Substitutions in an antibody Fv modelled against a DUF2750 domain-containing protein

An aspartate set among the leucines and aromatic residues of a helix was the most distinctive residue of the site studied here, a largely helical surface on a DUF2750 domain-containing protein from Oceanospirillaceae. All structures and binding outcomes below were computed, and none was measured.

Target sequence: MRFTPYDEEYAAVPELRGAELLDYFLLRAFETEEVWSLREGKDWMIRDASEHRVMSLWPYKRYASDAALDIWQSGRPDAVALEYFLEDIIPELIADNILFDVMPRNGETGFLISPQKLASIFEGMMDAGEYRLDG

Starting antibody Fv: VH: QVQLVESGAEVKKPGSSVKVSCKASGGVFIVLNLSWVRQAPGRGLEWMGRFIFLSKKQNYAQNFPGRVTITADKSTSTVYMELRSLTSDDTAVYYCARFFYIEGQFVWGQGTMVTVSS VL: AIRMTQSPSTLSASVGDRVTITCRASQTIGNWLAWYQQKPGKAPKLLIYDASSLTSGVPSRFSGSGSGTEFTLTISSLQPDDFATYYCQQYYNVPFLTFGQGTRLEIK

This is the structural model for those sequences.
Amino acid sequence: MRFTPYDEEYAAVPELRGAELLDYFLLRAFETEEVWSLREGKDWMIRDASEHRVMSLWPYKRYASDAALDIWQSGRPDAVALEYFLEDIIPELIADNILFDVMPRNGETGFLISPQKLASIFEGMMDAGEYRLDG
Amino acid sequence: QVQLVESGAEVKKPGSSVKVSCKASGGVFIVLNLSWVRQAPGRGLEWMGRFIFLSKKQNYAQNFPGRVTITADKSTSTVYMELRSLTSDDTAVYYCARFFYIEGQFVWGQGTMVTVSS
Amino acid sequence: AIRMTQSPSTLSASVGDRVTITCRASQTIGNWLAWYQQKPGKAPKLLIYDASSLTSGVPSRFSGSGSGTEFTLTISSLQPDDFATYYCQQYYNVPFLTFGQGTRLEIK
Repeated sequence: MRFTPYDEEYAAVPELRGAELLDYFLLRAFETEEVWSLREGKDWMIRDASEHRVMSLWPYKRYASDAALDIWQSGRPDAVALEYFLEDIIPELIADNILFDVMPRNGETGFLISPQKLASIFEGMMDAGEYRLDG
Repeated sequence: QVQLVESGAEVKKPGSSVKVSCKASGGVFIVLNLSWVRQAPGRGLEWMGRFIFLSKKQNYAQNFPGRVTITADKSTSTVYMELRSLTSDDTAVYYCARFFYIEGQFVWGQGTMVTVSS
Repeated sequence: AIRMTQSPSTLSASVGDRVTITCRASQTIGNWLAWYQQKPGKAPKLLIYDASSLTSGVPSRFSGSGSGTEFTLTISSLQPDDFATYYCQQYYNVPFLTFGQGTRLEIK
């Protein structure tokens, strides 16, 4: 299981657009079984993006660290297991009407997606037997 | 936006093999998720398998046991499908198609006609 | 593999008719179902995704419904351009995508 992107992969990420950002996140987060975001103190960083409140997601620490060093300097990279993210974090975010910003990079917004939709995609991937999580 | 261009039509004899190519452009190759789908004349669509560049993983439909190999060439952004031990039942149009997880969309190539006859 | 069964296999109808095509899955697939239209010599065209969501540019006379194992495609007032073959396709257990056998919609 890899915990960092390959050099070629990392170099290609700035070229990802639209649904490509989501597909990259899904493939790598499903493989690593963890999801990265930023903390502010002990809470997850939630920020305003137009008319939405959003939480950023990355499949690797390196991307979260890049964002923290760039424009979200109050943020500290932190991860959760994919199972905990799906079972505990997503339901709380649904209740608070918070969206995900998937793979923001170079100060640009990533792919915006609802917690409901993201969870349903992961559920389908798990049922295909491509990767199974306990829970 | 992704565009898919397939190789030209082929005529093959029973017992031989065919290798169809699908060149992708307009997208980022590392996230390409390419499927092969065939359609015999007057028949329905049949998913054959897929390749994902990021993981270099393949998955194959069970109704082609040991006869299909899907490979890729990253330098040309091209995916190949080889079907072996051809019979007349393999006469079909072979489509490559890019899958996206959001909306379950395929973007389709133009199709490649493969005719298997003696 | 998840089997997708369409009915009817062939449907004869006139312009202006309301038509309904059904698709049944061999197991529950939630709402992860697409409908395609295909004309001879062309690649399939996506009409409906997520069981009921209309693809951009598709006429509103097309609609989809259902969830779980039973799904329908409805054309509320048939137009000449609608005579084609229609396929359902599940994408629940990616990568193992499967299509229905098709419904050929013919002019009466």

Numbering runs sequentially along each chain, without an antibody scheme. Binder residues are marked heavy or light, and unmarked residues belong to the target. Each step modified the reference, the best design up to that point, and was compared with it.

Step 1 combined heavy R98L with light P95S. Heavy Arg98, in CDR-H3, formed a salt bridge with Asp23, the helical aspartate, while light Pro95, in CDR-L3, had no lasting target contact. The pair was expected to make little difference and was not kept. Heavy Leu98 made no stable contact, and light Ser95 only grazed Ala128 and Glu130. The salt bridge may have been dispensable, unless the serine offset its loss.

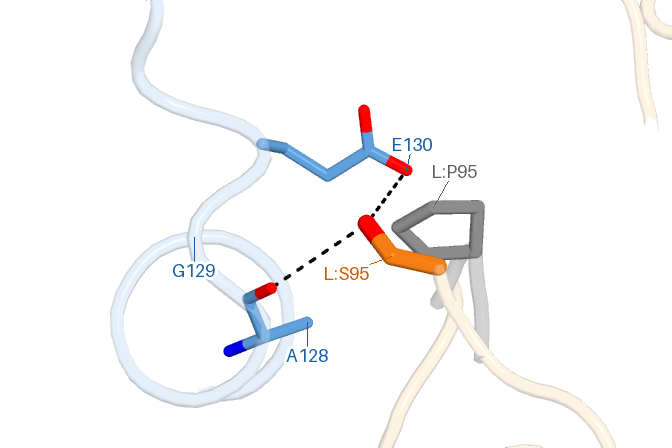
Light P95S near Ala128 and Glu130, with the old side chain in gray, the new one in orange and target residues in blue. In every panel, a dashed line is a polar contact in that particular model; only those that persist from model to model count as bonds in the text.

In step 2, heavy I102L altered a CDR-H3 residue that rested against Leu22, Phe111 and Lys117. Predicted binding was essentially unchanged, and isoleucine stayed. Leucine still met Leu22 and Phe111, and a backbone hydrogen bond linked it to Lys117. This greasy patch apparently accepted either branching pattern.

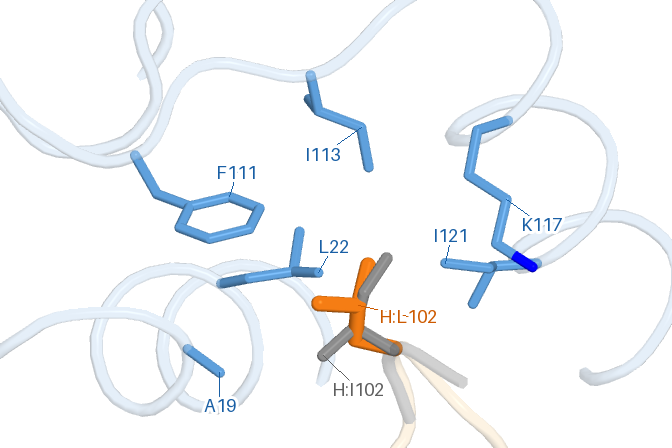
Heavy I102L with Leu22, Phe111, Ile113 and Lys117.

Step 3 introduced light N93D in CDR-L3, where the asparagine lay against Ala128. It was expected neither to help nor to hurt, and was set aside. The aspartate scarcely reached Ala128 and found no partner for its charge, suggesting that little depended on this contact.

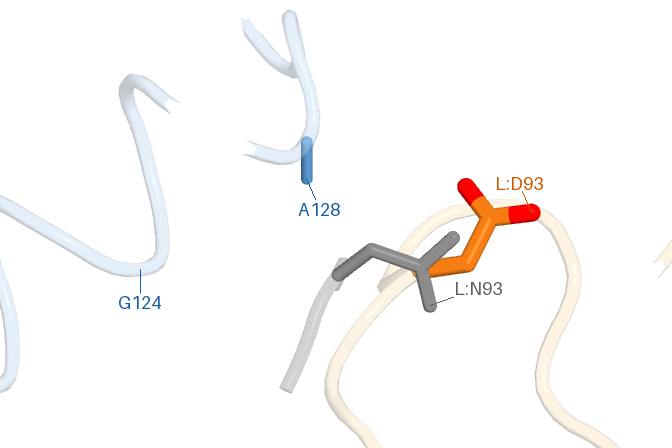
Light N93D beside Gly124 and Ala128.

Heavy L54N, in step 4, replaced a CDR-H2 leucine that touched Glu9, Tyr24, Leu27 and Arg28. The substitution was expected to hurt and was dropped. Asparagine retained only a faint contact with Arg28, although heavy Phe29 now met Glu8. A small polar amide was probably a poor cover for the ring of Tyr24 and the side chain of Leu27.

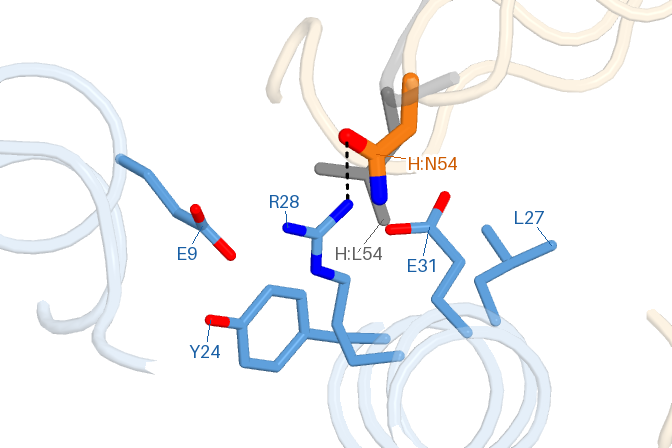
Heavy L54N with Glu9, Tyr24, Leu27 and Arg28.

Step 5 made heavy I30L in CDR-H1, where isoleucine contacted Glu9, Ala12 and Tyr24. This was expected to help, and the variant became the reference. Leucine kept Glu9 and Tyr24 but left Ala12, and in CDR-H2 heavy Lys57 gained a hydrogen bond to the backbone of Glu130. Moving the branch point outward may have let the Fv settle differently, but the local contacts did not explain the gain.

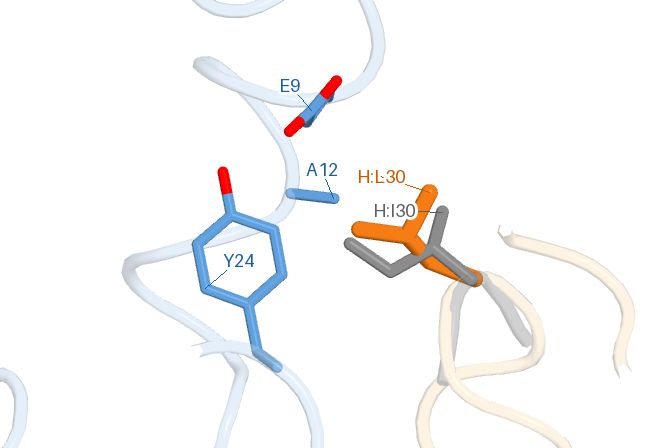
Heavy I30L with Glu9, Ala12 and Tyr24.

Step 6 paired heavy K57L with light P95S. In the reference, heavy Lys57 made the hydrogen bond just described, and light Pro95 now leaned on Ala128 and Glu130. The prediction was that the pair would help, and both were carried forward. Heavy Leu57 only brushed Glu130, and light Ser95 was equally loose against Ala128 and Glu130. Elsewhere, light Val94 gained contact with Met125, as did heavy Tyr101 with Leu27. The benefit may have come from this closer nonpolar fit, though neither substitution could be credited alone.

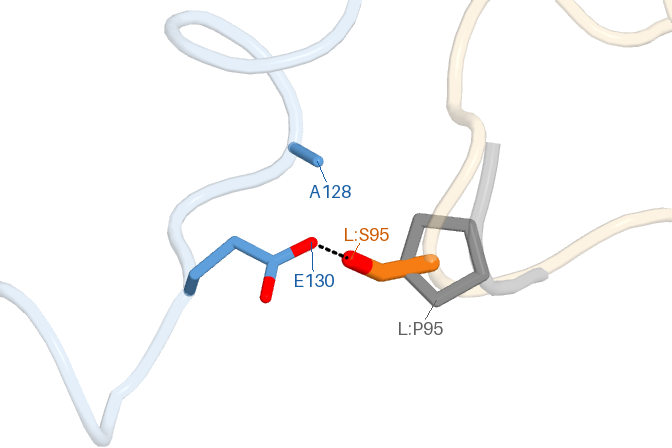
Light P95S beside Ala128 and Glu130.

Heavy Y101F and light N93H were made together in step 7. Heavy Tyr101, in CDR-H3, lay against Asp23, Leu26, Leu27, Ile121 and Met125, with a backbone hydrogen bond to Asp23, and light Asn93 touched Ala128. The combination was expected to hurt, so the reference stood. Phenylalanine preserved the tyrosine's contacts, while histidine hydrogen-bonded to Asp127 and also touched Ala128 and Tyr131. However, hydrogen bonds were lost between heavy Ile102 and Lys117 and between light Tyr92 and Asp127, hinting at a small shift across the interface.

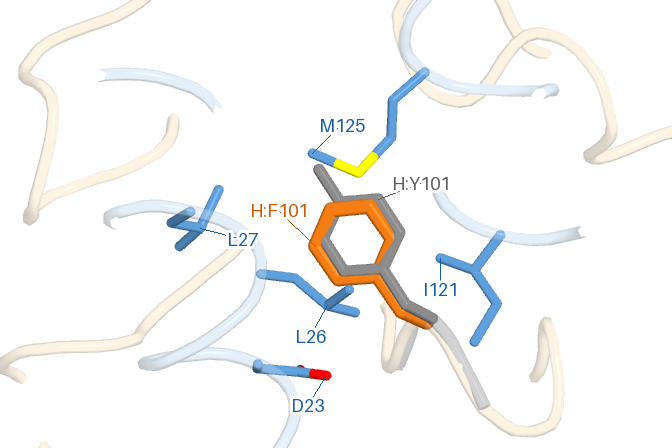
Heavy Y101F among Asp23, Leu26, Leu27, Ile121 and Met125.

Step 8 applied light N93H alone, again replacing the asparagine next to Ala128. No appreciable effect was predicted, and it was not retained. Histidine kept Ala128 and again bonded to Asp127, without evident benefit. The setback in step 7 therefore probably arose from heavy Y101F, alone or in combination with the histidine, although the contacts revealed no specific role for the tyrosine hydroxyl.

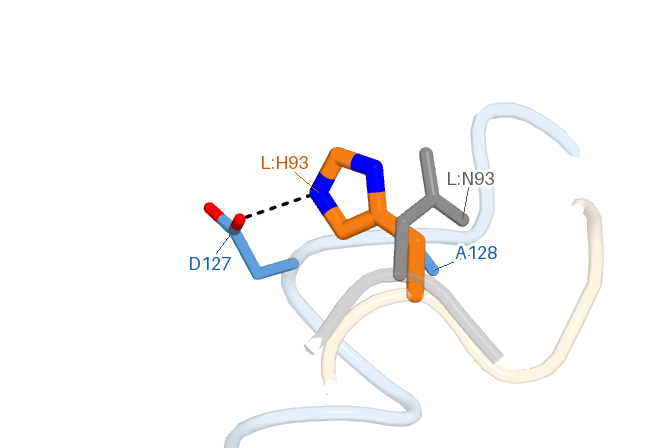
Light N93H with Asp127 and Ala128.

Step 9 introduced light Y92F/N93H. Light Tyr92, in CDR-L3, touched and hydrogen-bonded to Asp127, and light Asn93 sat against Ala128. The variant was expected to bind about as well as the reference, which remained in place. The new side chains still met Asp127 and Ala128, respectively, but neither made a hydrogen bond. Polar bonds to Asp127 seemed to be worth little, perhaps because water could replace them.

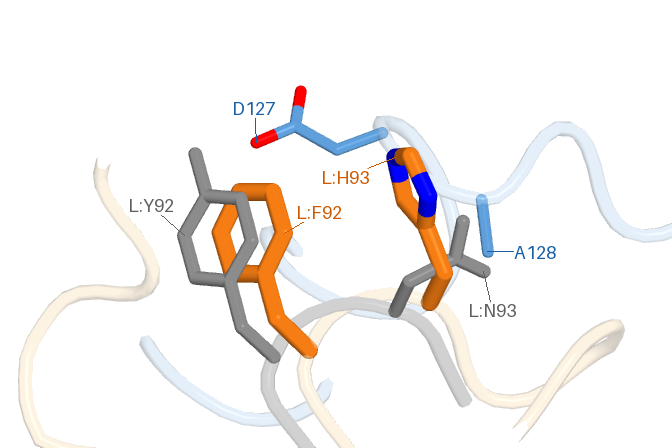
Light Y92F/N93H beside Asp127 and Ala128.

In step 10, heavy F100Y added a hydroxyl to the CDR-H3 ring that covered Ala19. Its expected effect was negligible, and phenylalanine was retained. Tyrosine made the same contact and no new bond, so the ring was presumably the useful part.

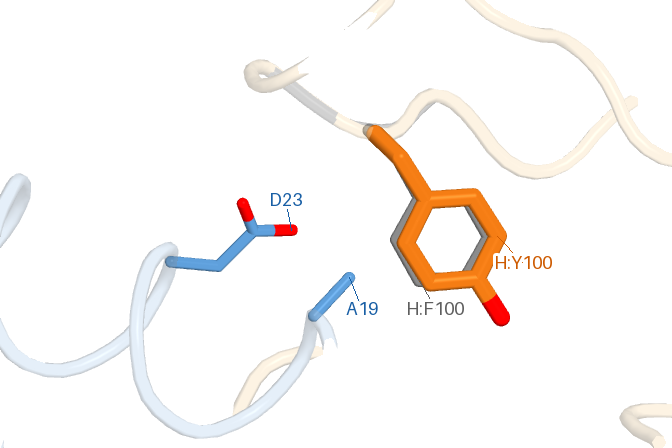
Heavy F100Y near Ala19 and Asp23.

Light W32Y, in step 11, exchanged the CDR-L1 tryptophan lying on Ser120. The prediction barely moved, and the reference was unchanged. Tyrosine held that contact and added a hydrogen bond to Ser120, which may simply have made up for its smaller ring.

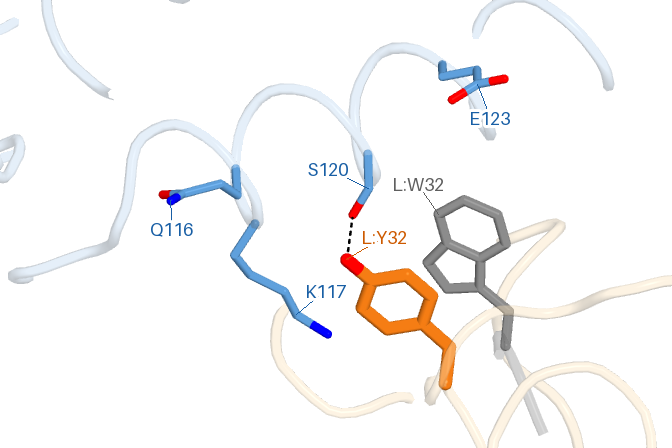
Light W32Y with Lys117, Ser120 and Glu123.

Step 12 made heavy I52K/L57M, both in CDR-H2. Heavy Ile52 rested on Leu27, and heavy Leu57 just reached Glu130. The pair was expected to hurt badly and was discarded. Lysine gave up Leu27 for a salt bridge with Glu130, while methionine remained as marginal as leucine had been. Heavy Tyr101 lost Leu27 and Ile121 and met Glu130, and heavy Leu30 lost Tyr24. The new ion pair probably could not repay the lost hydrophobic packing, although the lysine's effect was not isolated.

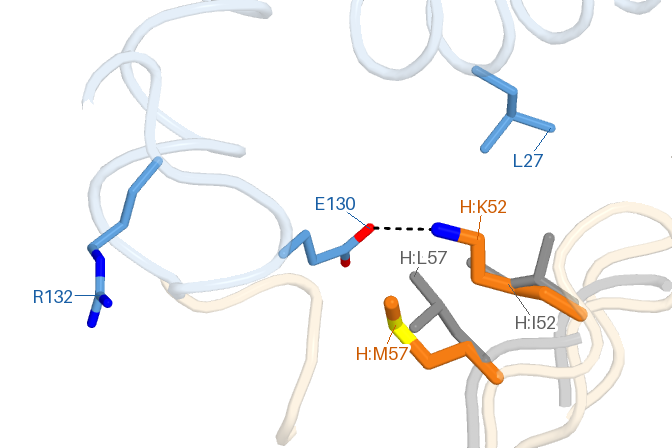
Heavy I52K/L57M with Leu27, Glu130 and Arg132.

Step 13 tested heavy S55G/F100I. Heavy Ser55, in CDR-H2, had no consistent target contact, whereas heavy Phe100 covered Ala19. These substitutions were expected to hurt and were not adopted. Glycine likewise made no contact, and isoleucine only skimmed Ala19 and Asp23. Despite new contacts with Glu8 and Glu9 elsewhere, heavy Tyr101 lost its hold on Asp23, including the backbone hydrogen bond, and heavy Leu30 lost Tyr24. Removing the ring may have unseated CDR-H3, though added flexibility from glycine could also have contributed.

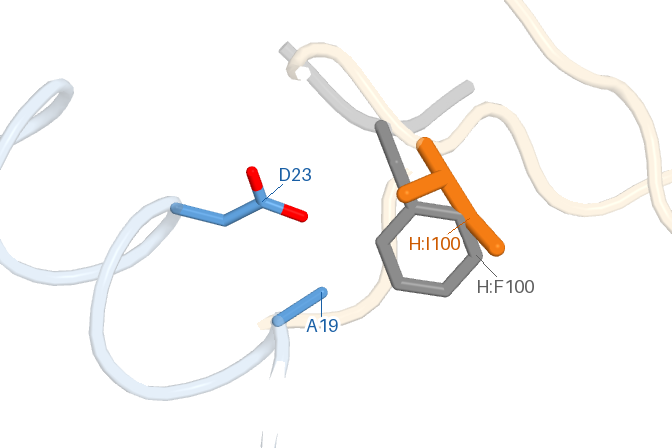
Heavy F100I near Ala19 and Asp23.

In step 14, heavy L57P/I102E replaced the leucine at the fringe of Glu130 and the isoleucine that now contacted Leu22, Phe111, Ile113 and Lys117, the last also through a backbone hydrogen bond. A large loss of binding was predicted, and neither was kept. Proline made no lasting contact. Glutamate preserved the backbone bond and stayed against Leu22 and Phe111, but lost Ile113 and formed no salt bridge with Lys117. An unpaired charge on a nonpolar patch was a likely cost, and proline may also have strained CDR-H2.

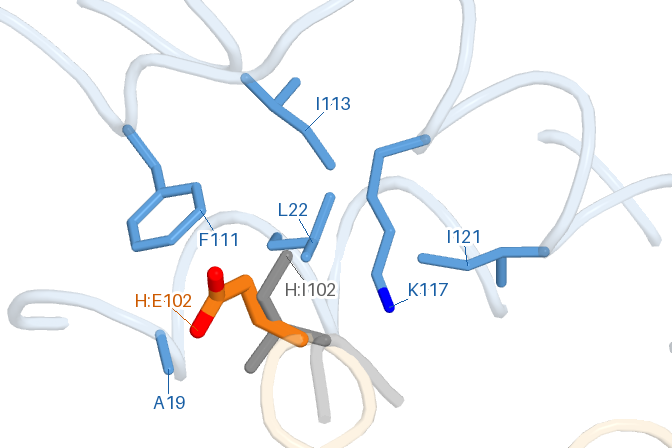
Heavy I102E with Leu22, Phe111, Ile113 and Lys117.

Step 15 introduced heavy F100H/Y101H, replacing the ring over Ala19 and the ring that spanned Asp23, Leu26, Leu27, Ile121 and Met125. This was expected to hurt severely, and the reference was retained. Heavy His100 kept Ala19 and hydrogen-bonded to Asp23. Heavy His101 kept its backbone bond but no longer lay against Asp23 or Leu27. Heavy Leu30 also lost Tyr24, and heavy Ile102 lost Ile113 and its bond to Lys117. The smaller, more polar rings probably filled this hydrophobic surface less well, though their separate effects were unresolved.

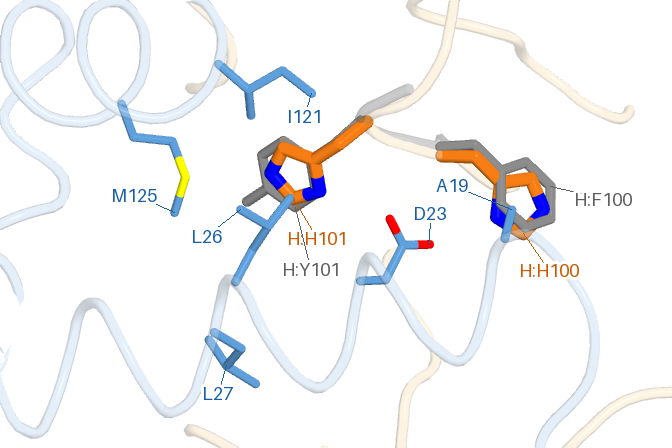
Heavy F100H/Y101H with Ala19, Asp23, Leu26, Leu27, Ile121 and Met125.

The best design overall was that of step 6, carrying heavy I30L/K57L and light P95S. It was expected to bind far better than the starting Fv, and its interface was modelled with confidence.

Final design: VH: QVQLVESGAEVKKPGSSVKVSCKASGGVFLVLNLSWVRQAPGRGLEWMGRFIFLSKLQNYAQNFPGRVTITADKSTSTVYMELRSLTSDDTAVYYCARFFYIEGQFVWGQGTMVTVSS VL: AIRMTQSPSTLSASVGDRVTITCRASQTIGNWLAWYQQKPGKAPKLLIYDASSLTSGVPSRFSGSGSGTEFTLTISSLQPDDFATYYCQQYYNVSFLTFGQGTRLEIK

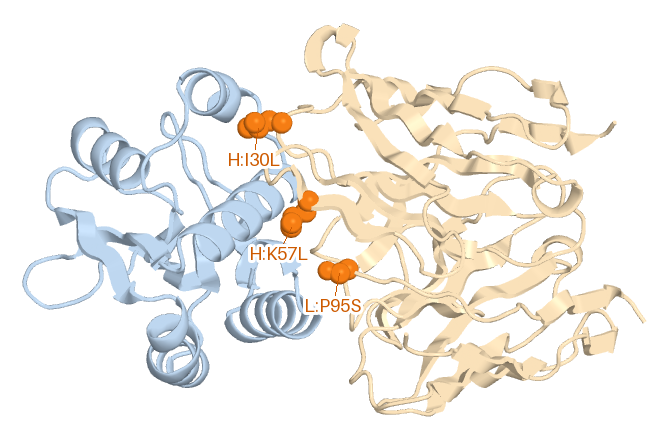
The final complex, with the target in pale blue, the binder in pale orange and side chains that differ from the start as orange spheres.

Taken together, the predictions favored nonpolar coverage of the helical surface around Asp23. In CDR-H3, this meant phenylalanine or tyrosine at heavy 100 over Ala19, tyrosine at heavy 101 across Leu26, Leu27, Ile121 and Met125, and isoleucine or leucine at heavy 102 against Leu22 and Phe111. Tyr24 and Leu27 were best served by leucine at heavy 30 and 54 and isoleucine at heavy 52. Leucine at heavy 57 and serine at light 95 were favored as a pair, while light 32, 92 and 93 tolerated the alternatives tried. The predictions argued against polar or charged residues at heavy 52, 54 and 102 and against shrinking the CDR-H3 rings, although only heavy 54 among these was tested that way in isolation. Extra hydrogen bonds or salt bridges to Ser120, Asp127 or Glu130 offered no dependable predicted gain, and did not appear to justify giving up hydrophobic contact.